The binder covers a mostly helical patch on its target, a STAS/SEC14 domain-containing protein from an Anaerolineae bacterium. The patch has a hydrophobic middle, with an arginine at either end and a loop along one edge. The binder is a 90-residue minibinder that lays its first helix across this surface, with its second helix alongside.

Target sequence: MSYQITKHLEDRYIVVEHGEDYDVQTEVQNVIGDTIAIFNSVEKPIFVILDFSKAKLNFQDVLVGGNAAARGEDSPFSHPKVRQTLFVTNNRALKMSADGFKNEVFGGHDIPVFDSVDQALAYIRSKRWASA

Starting binder sequence: MSEEEEEEEEEEEEDEFFFKMMQITWKIFRLLEKKGKDAEGVEEKLIELGQKVYDDPDNEEYIEAFEKFAEEVLKALESDDDDDFFRRFR

Predicted structure:
């Protein structure tokens, strides 16, 4: 399986797991479409965990995928039902892309990067308690 | 300066260069889209050159090839001269 989306909507997050055989060039638009469909189905904004910990992406793949995410008619990073997008990765180029999206030219998105899904979840929980 | 500090400094400089390559590449893609140019070959070449630099960042020929091509594309895109653009990059 190339990717899987696990919904935790009662806790207001989803996890998009990108597998070892995930191919950004043929599948990134499918992932974007699937996540946008979820965004349109929810009433309140949710966190989006993009888990790339198993994916094998090179620099070229990150350029293509980042451009697709930033150039689409409706960027999934800026969708009104997205409270925040989070990356899970140790990939050097993906970490750079998260920093690149902070540039206002590319949308000004604050995308924290974590080493694991558990760390991303801890971050989400901290945001819920702080917003009480 | 310790050996560990030297390696960390070199990695930070390398990362800074890769980050600039990524940003200039995305800037070019956005300009191509805004101007409505059908320049698939330009996009493919820019991506290929960037990957070569990333794979071998000490190779000055790859760095020079990327920088020259990106600069030429940017200059052509900013000139508002569609005929000059197509002549350079067809």

In the starting model, binder helix 1 runs from the target's R92, over M96, F59 and L63, to F106 and R71. Helix 2 meets the target around N58, F59 and Q60. Every structure and every shift in binding described here comes from computation, and none has been checked by experiment. Each variant is made from the running best and compared with it.

## Position 19

What happens when the binder's F19, in helix 1, becomes asparagine?

Prediction: F19→N is a poorer predicted binder, and the starting design remains the running best. The phenylalanine ring rests against the target's M96, D99 and G100, whereas asparagine only grazes them. New contacts appear elsewhere, including a hydrogen bond from binder Q23 to target N103, but they do not make up the difference. Glycine leaves the target's backbone exposed, and a broad ring probably covers that surface better than a small polar group can.

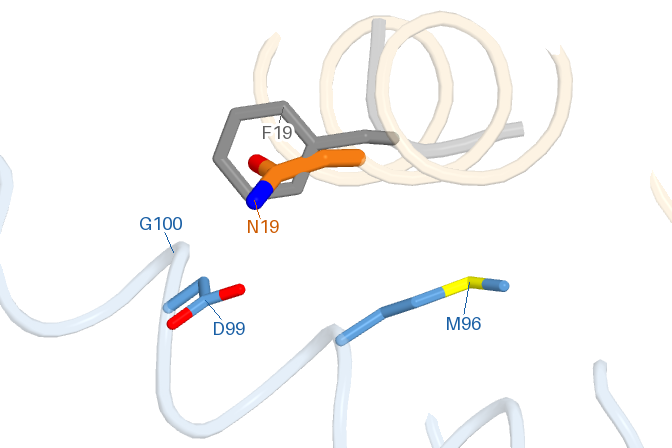
F19→N beside target M96, D99 and G100, with the old side chain in gray, the new one in orange and target residues in blue. Only one of the repeated predictions is pictured each time, with dashes for its possible hydrogen bonds; the text counts only contacts that most of the models share.

## Position 33

What does reversing the charge of binder E33 do?

Prediction: With E33→K, computed binding stays about level, and the edit is not kept. The glutamate in helix 1 forms a salt bridge with target R71. Lysine gives that up but still lies along the arginine and hydrogen-bonds to its backbone, while binder I47 picks up target L63. These contacts may compensate, or the salt bridge may be worth little to begin with.

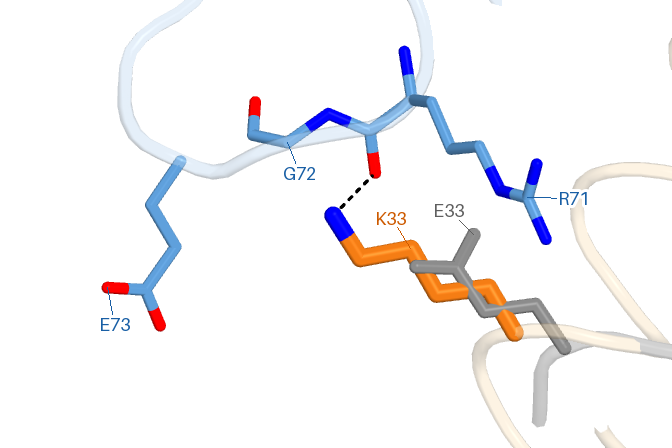
E33→K with target R71, G72 and E73.

## Position 51

How does the binder respond to a shorter amide in place of Q51?

Prediction: Q51→N is predicted to diminish binding sharply, so glutamine stays. From helix 2, Q51 nestles against target N58 and Q60 and hydrogen-bonds to the backbone of F59 and Q60. The variant cannot be placed reliably on the target, so its contacts are unknown. Asparagine has the same amide on a chain one carbon shorter, which suggests that reaching those backbone atoms takes glutamine's particular length.

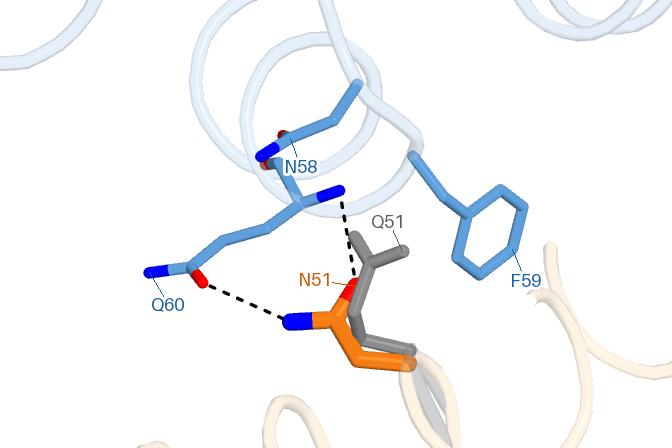
Q51→N with target N58, F59 and Q60.

## Position 15

What if binder D15 keeps its shape but loses its charge?

Prediction: Predicted affinity is far lower with D15→N, and the starting design stands. The aspartate in helix 1 makes a salt bridge with target R92 and leans on M96. With asparagine, no trustworthy model of the complex emerges. Since the side chains are nearly the same size, the missing negative charge is the likeliest cause.

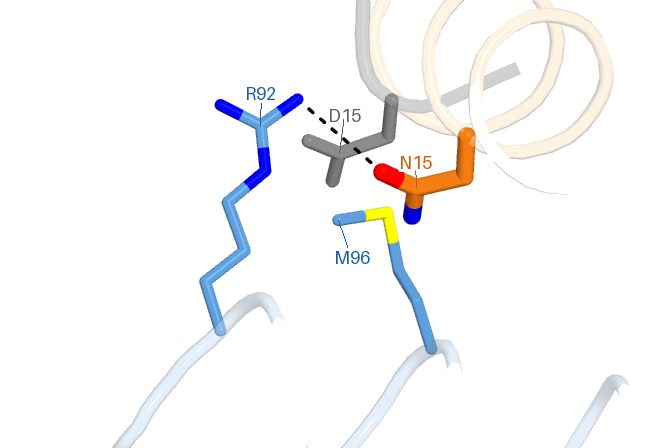
D15→N with target R92 and M96.

## Position 44

What comes of swapping binder E44, in helix 2, for glutamine?

Prediction: Computed binding goes up with E44→Q, and this variant becomes the running best. Neither side chain holds a steady contact with the target, so contacts do not explain the gain. Removing a charge from a very acidic binder could have an indirect effect, but that is a guess.

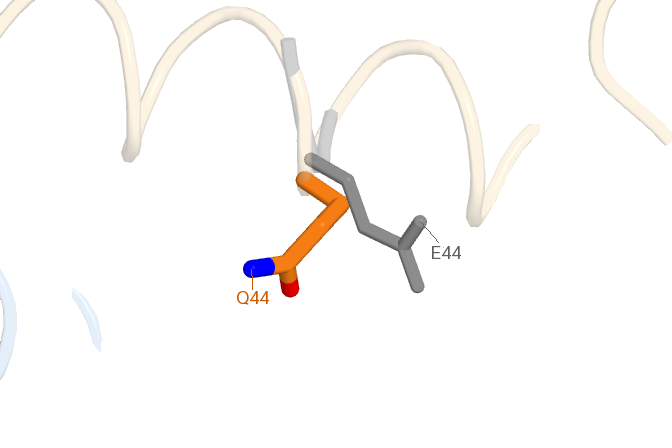
E44→Q, with no target residue near enough to be drawn.

## Positions 15, 23, 29 and 33

How does the binder fare with D15→W/Q23→Y/F29→T/E33→Q along helix 1?

Prediction: The predicted effect is strongly negative, and none of these edits is carried forward. In the running best, D15 and E33 pair with target R92 and R71, Q23 touches target F106, and F29 lies against target N67. How the variant would sit is uncertain. Losing the charge at 15 is a plausible contributor, given the asparagine result, but the edits arrive together and the blame cannot be divided.

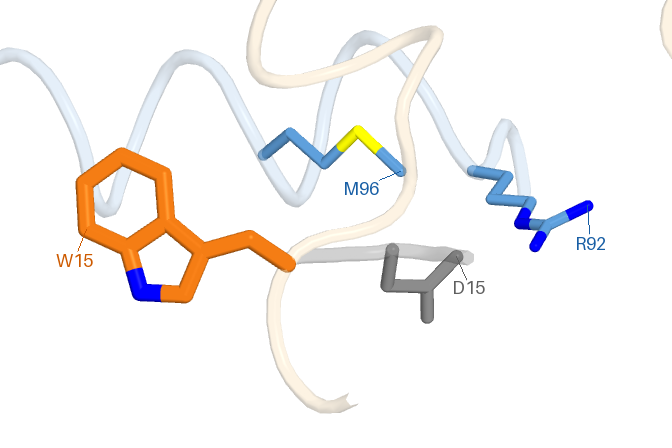
D15→W near target R92 and M96, with the variant overlaid on the earlier design's pose.

## Position 25

What does an aromatic ring do in place of binder T25?

Prediction: T25→F is a much poorer predicted binder and is dropped. The threonine in helix 1 sits against target L63, and the phenylalanine variant yields no dependable binding arrangement. A ring would suit leucine chemically, so the trouble is probably space: a large, rigid group may keep the helix from settling onto the target.

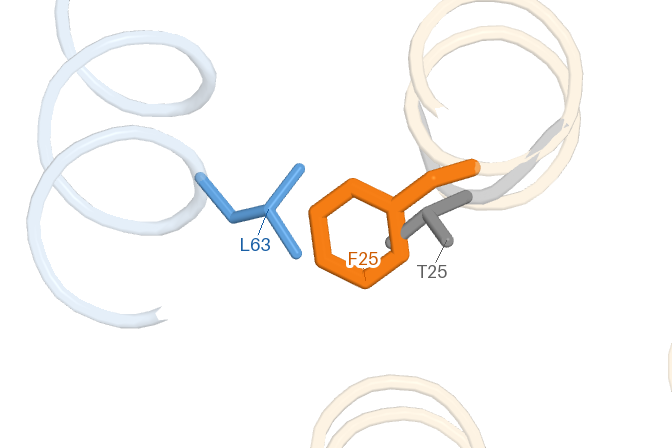
T25→F next to target L63.

## Position 51 with arginine

What happens when binder Q51 becomes longer and positively charged?

Prediction: Computed binding goes down steeply with Q51→R, leaving the running best unchanged. Glutamine touches target N58, F59 and Q60 and hydrogen-bonds to the backbone of the latter two. Arginine keeps only a contact with Q60, without the hydrogen bonds. Together with the asparagine variant, this points to a site that needs the right polar group at the right distance.

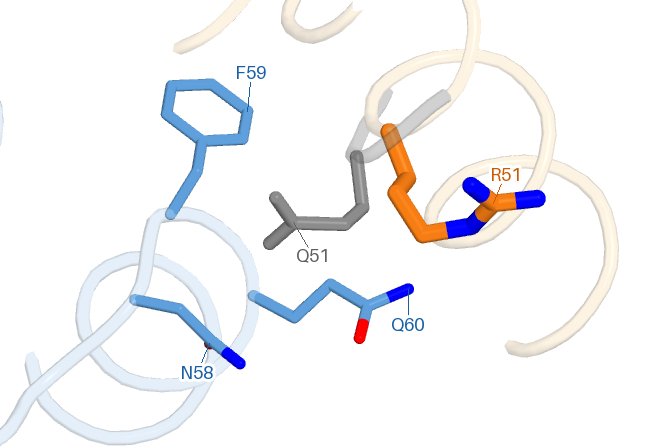
Q51→R with target N58, F59 and Q60.

## Position 18

What is the effect of adding a hydroxyl to binder F18?

Prediction: F18→Y is predicted to diminish binding greatly, so phenylalanine is retained. The original ring in helix 1 lies against target R92 and M96. Tyrosine keeps M96 but loses R92, and the salt bridge from binder E14 to R92 disappears too. The hydroxyl may be hard to accommodate here, disturbing the arginine and the charge pairing around it.

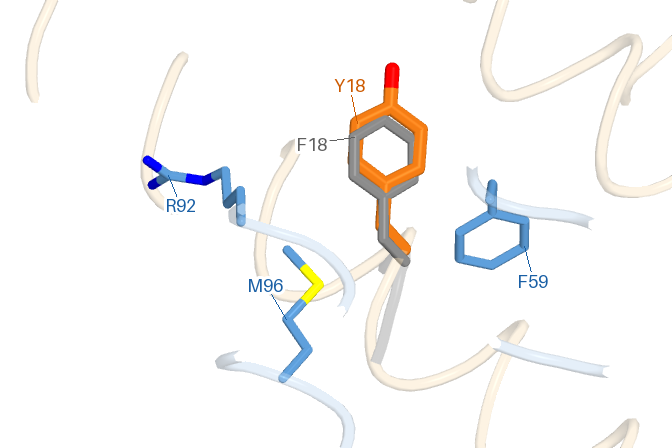
F18→Y among target F59, R92 and M96.

## Position 47

What follows from trimming binder I47 to alanine?

Prediction: I47→A is a better predicted binder and joins Q44 in the running best. Isoleucine in helix 2 touches target Q60, while alanine touches both Q60 and L63. Binder R30 loses its contact with target F106, yet the balance is favorable. A smaller residue reaching more of the target suggests that helix 2 can now sit closer, and alanine also favors helix formation.

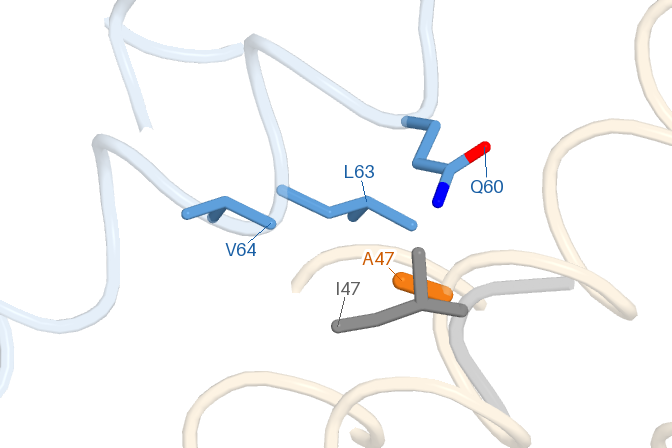
I47→A with target Q60, L63 and V64.

## Position 48

How does a hydrophobic residue do in place of binder E48?

Prediction: E48→L leaves predicted affinity essentially unchanged and is not adopted. The glutamate in helix 2 only brushes target Q60, and leucine makes fuller contact with it. Placing a greasy side chain against a polar one at the edge of the interface apparently adds little.

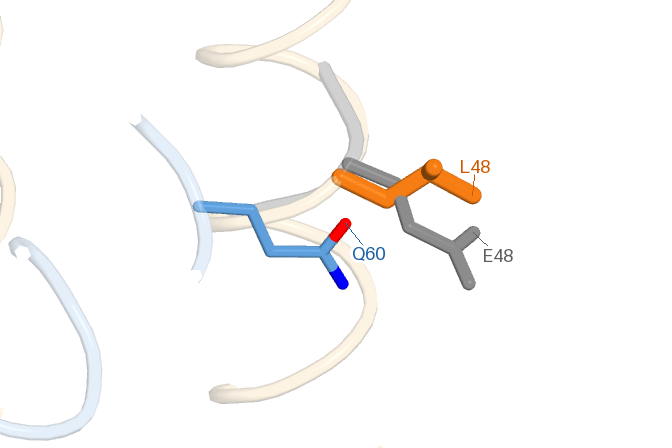
E48→L beside target Q60.

## Position 44 with threonine

What if the binder's Q44 becomes threonine?

Prediction: The predicted effect of Q44→T is neutral, and Q44 stays. In the running best, glutamine just skims target Q60. Threonine has no lasting target contact, and binder A47 loses touch with target L63. Since the two uncharged residues perform alike, the earlier gain may owe more to removing glutamate than to anything specific about glutamine.

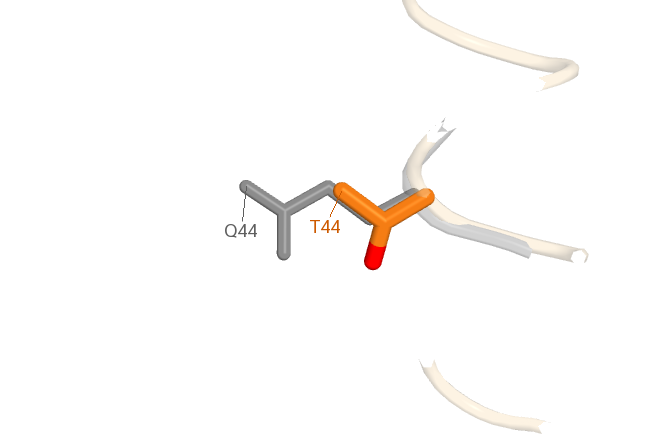
Q44→T, with no target residue within drawing range.

## Positions 11, 29, 43 and 50

What does E11→Y/F29→R/E43→A/G50→A do across the two binder helices?

Prediction: The combination is predicted to boost binding, and all four edits enter the running best. In helix 2, G50 only grazes target F59 and L63, whereas alanine rests on F59. In helix 1, R29 keeps the contact that phenylalanine makes with target N67, though it brings a positive charge near target R71. Positions 11 and 43 stay marginal, barely reaching target R92 and N67 respectively.

Other contacts shift as well. Binder F19 gains target M96, W26 gains target A70, and Q23 hydrogen-bonds to the backbone of target G100. Meanwhile binder M21 and T25 lose target F59 and L63, respectively. Replacing glycine with alanine could both fill a gap and steady the helix, but no variant isolates that edit, so the credit belongs to the set.

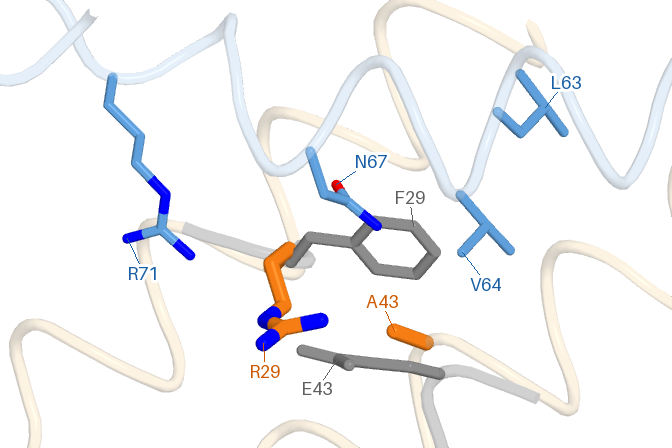
F29→R and E43→A with target L63, V64, N67 and R71.

## Position 48 with glutamine

What happens if binder E48 becomes its uncharged counterpart?

Prediction: Computed binding holds roughly steady with E48→Q, so E48 remains. Both side chains make only glancing contact with target Q60, and the variant lacks the hydrogen bond from binder Q23 to target G100. Glutamate, leucine and glutamine all look acceptable here, so removing an acid is not a general route to better predicted binding.

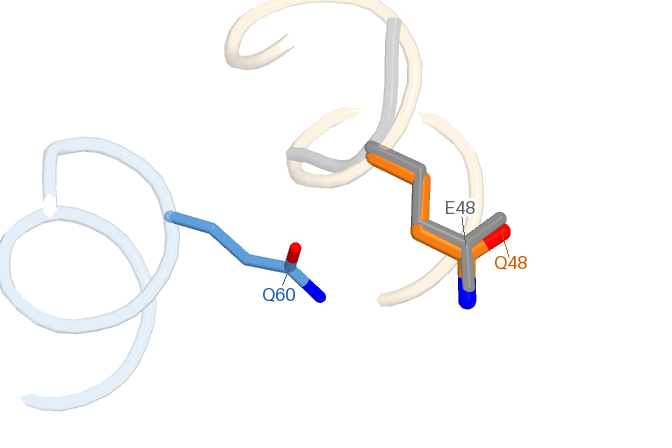
E48→Q beside target Q60.

## Position 43

What does returning binder A43 to glutamate do?

Prediction: A43→E makes no clear difference to predicted affinity, and alanine is kept. Alanine hardly reaches target N67, while the longer glutamate lies against target V64. Binder M21 regains target F59, and binder Q23 loses its hydrogen bond to target G100. This reversal suggests that E43→A is not essential to the gain from the combined edits.

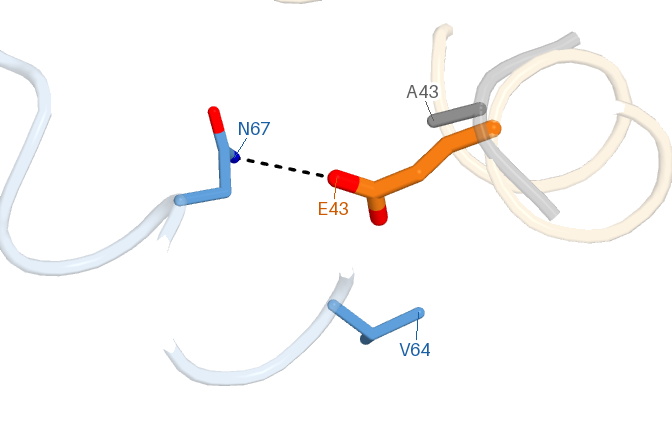
A43→E with target V64 and N67.

## Position 11

How does arginine compare with the binder's Y11?

Prediction: Y11→R is about as good a predicted binder as the running best, which stays in place. Either residue makes only faint contact with target R92. Binder R30 loses its hydrogen bond to the backbone of target V105, at no evident cost. Position 11 seems too peripheral for even a like charge to matter much.

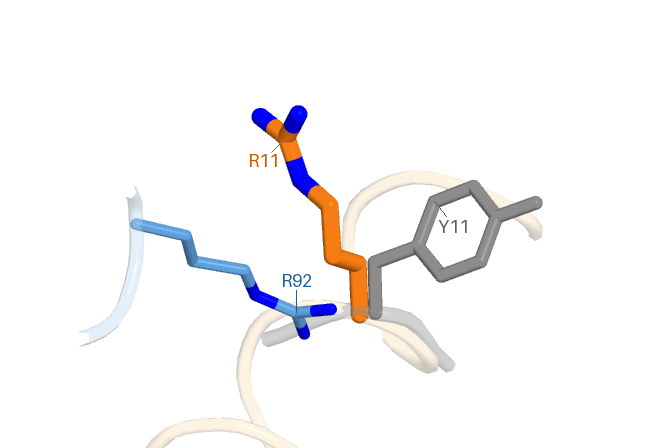
Y11→R near target R92.

## The resulting design

The best design overall carries E11→Y/F29→R/E43→A/E44→Q/I47→A/G50→A. Its predicted affinity is far higher than that of the starting design, and its interface is modelled with confidence.

Final binder sequence: MSEEEEEEEEYEEEDEFFFKMMQITWKIRRLLEKKGKDAEGVAQKLAELAQKVYDDPDNEEYIEAFEKFAEEVLKALESDDDDDFFRRFR

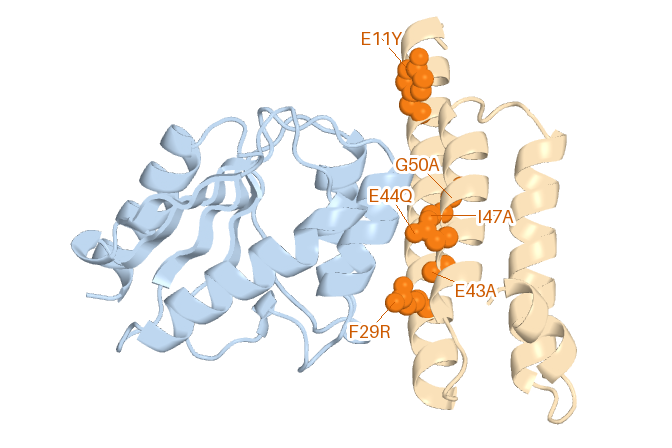
The whole final complex, with the target in pale blue, the binder in pale orange and side chains that differ from the start as orange spheres.

## What this target wants

Around target R92 and M96, the predictions favor a negative charge at binder position 15 and phenylalanine at 18 and 19. Binder E14 adds its own salt bridge to R92. In the middle, binder M22 covers target F59, L63, M96 and S97. Binder W26 reaches from target L63 and N67 across to F101 and F106, with Q23 and R30 hydrogen-bonding to the target's loop. M22 and W26 look central in the models, although neither is edited here.

On binder helix 2, the predictions favor glutamine at 51 for its hydrogen bonds to the target backbone, alanine over isoleucine at 47, and an uncharged residue at 44. Alanine at 50 fits against target F59, though its support comes only from a combined variant. Binder positions 11, 33, 43 and 48 tolerate quite different side chains.

The changes the predictions argue against are neutralizing D15, adding a hydroxyl to F18, making 19 small and polar, putting a bulky ring at 25, and exchanging Q51 for a shorter amide or a longer, charged side chain.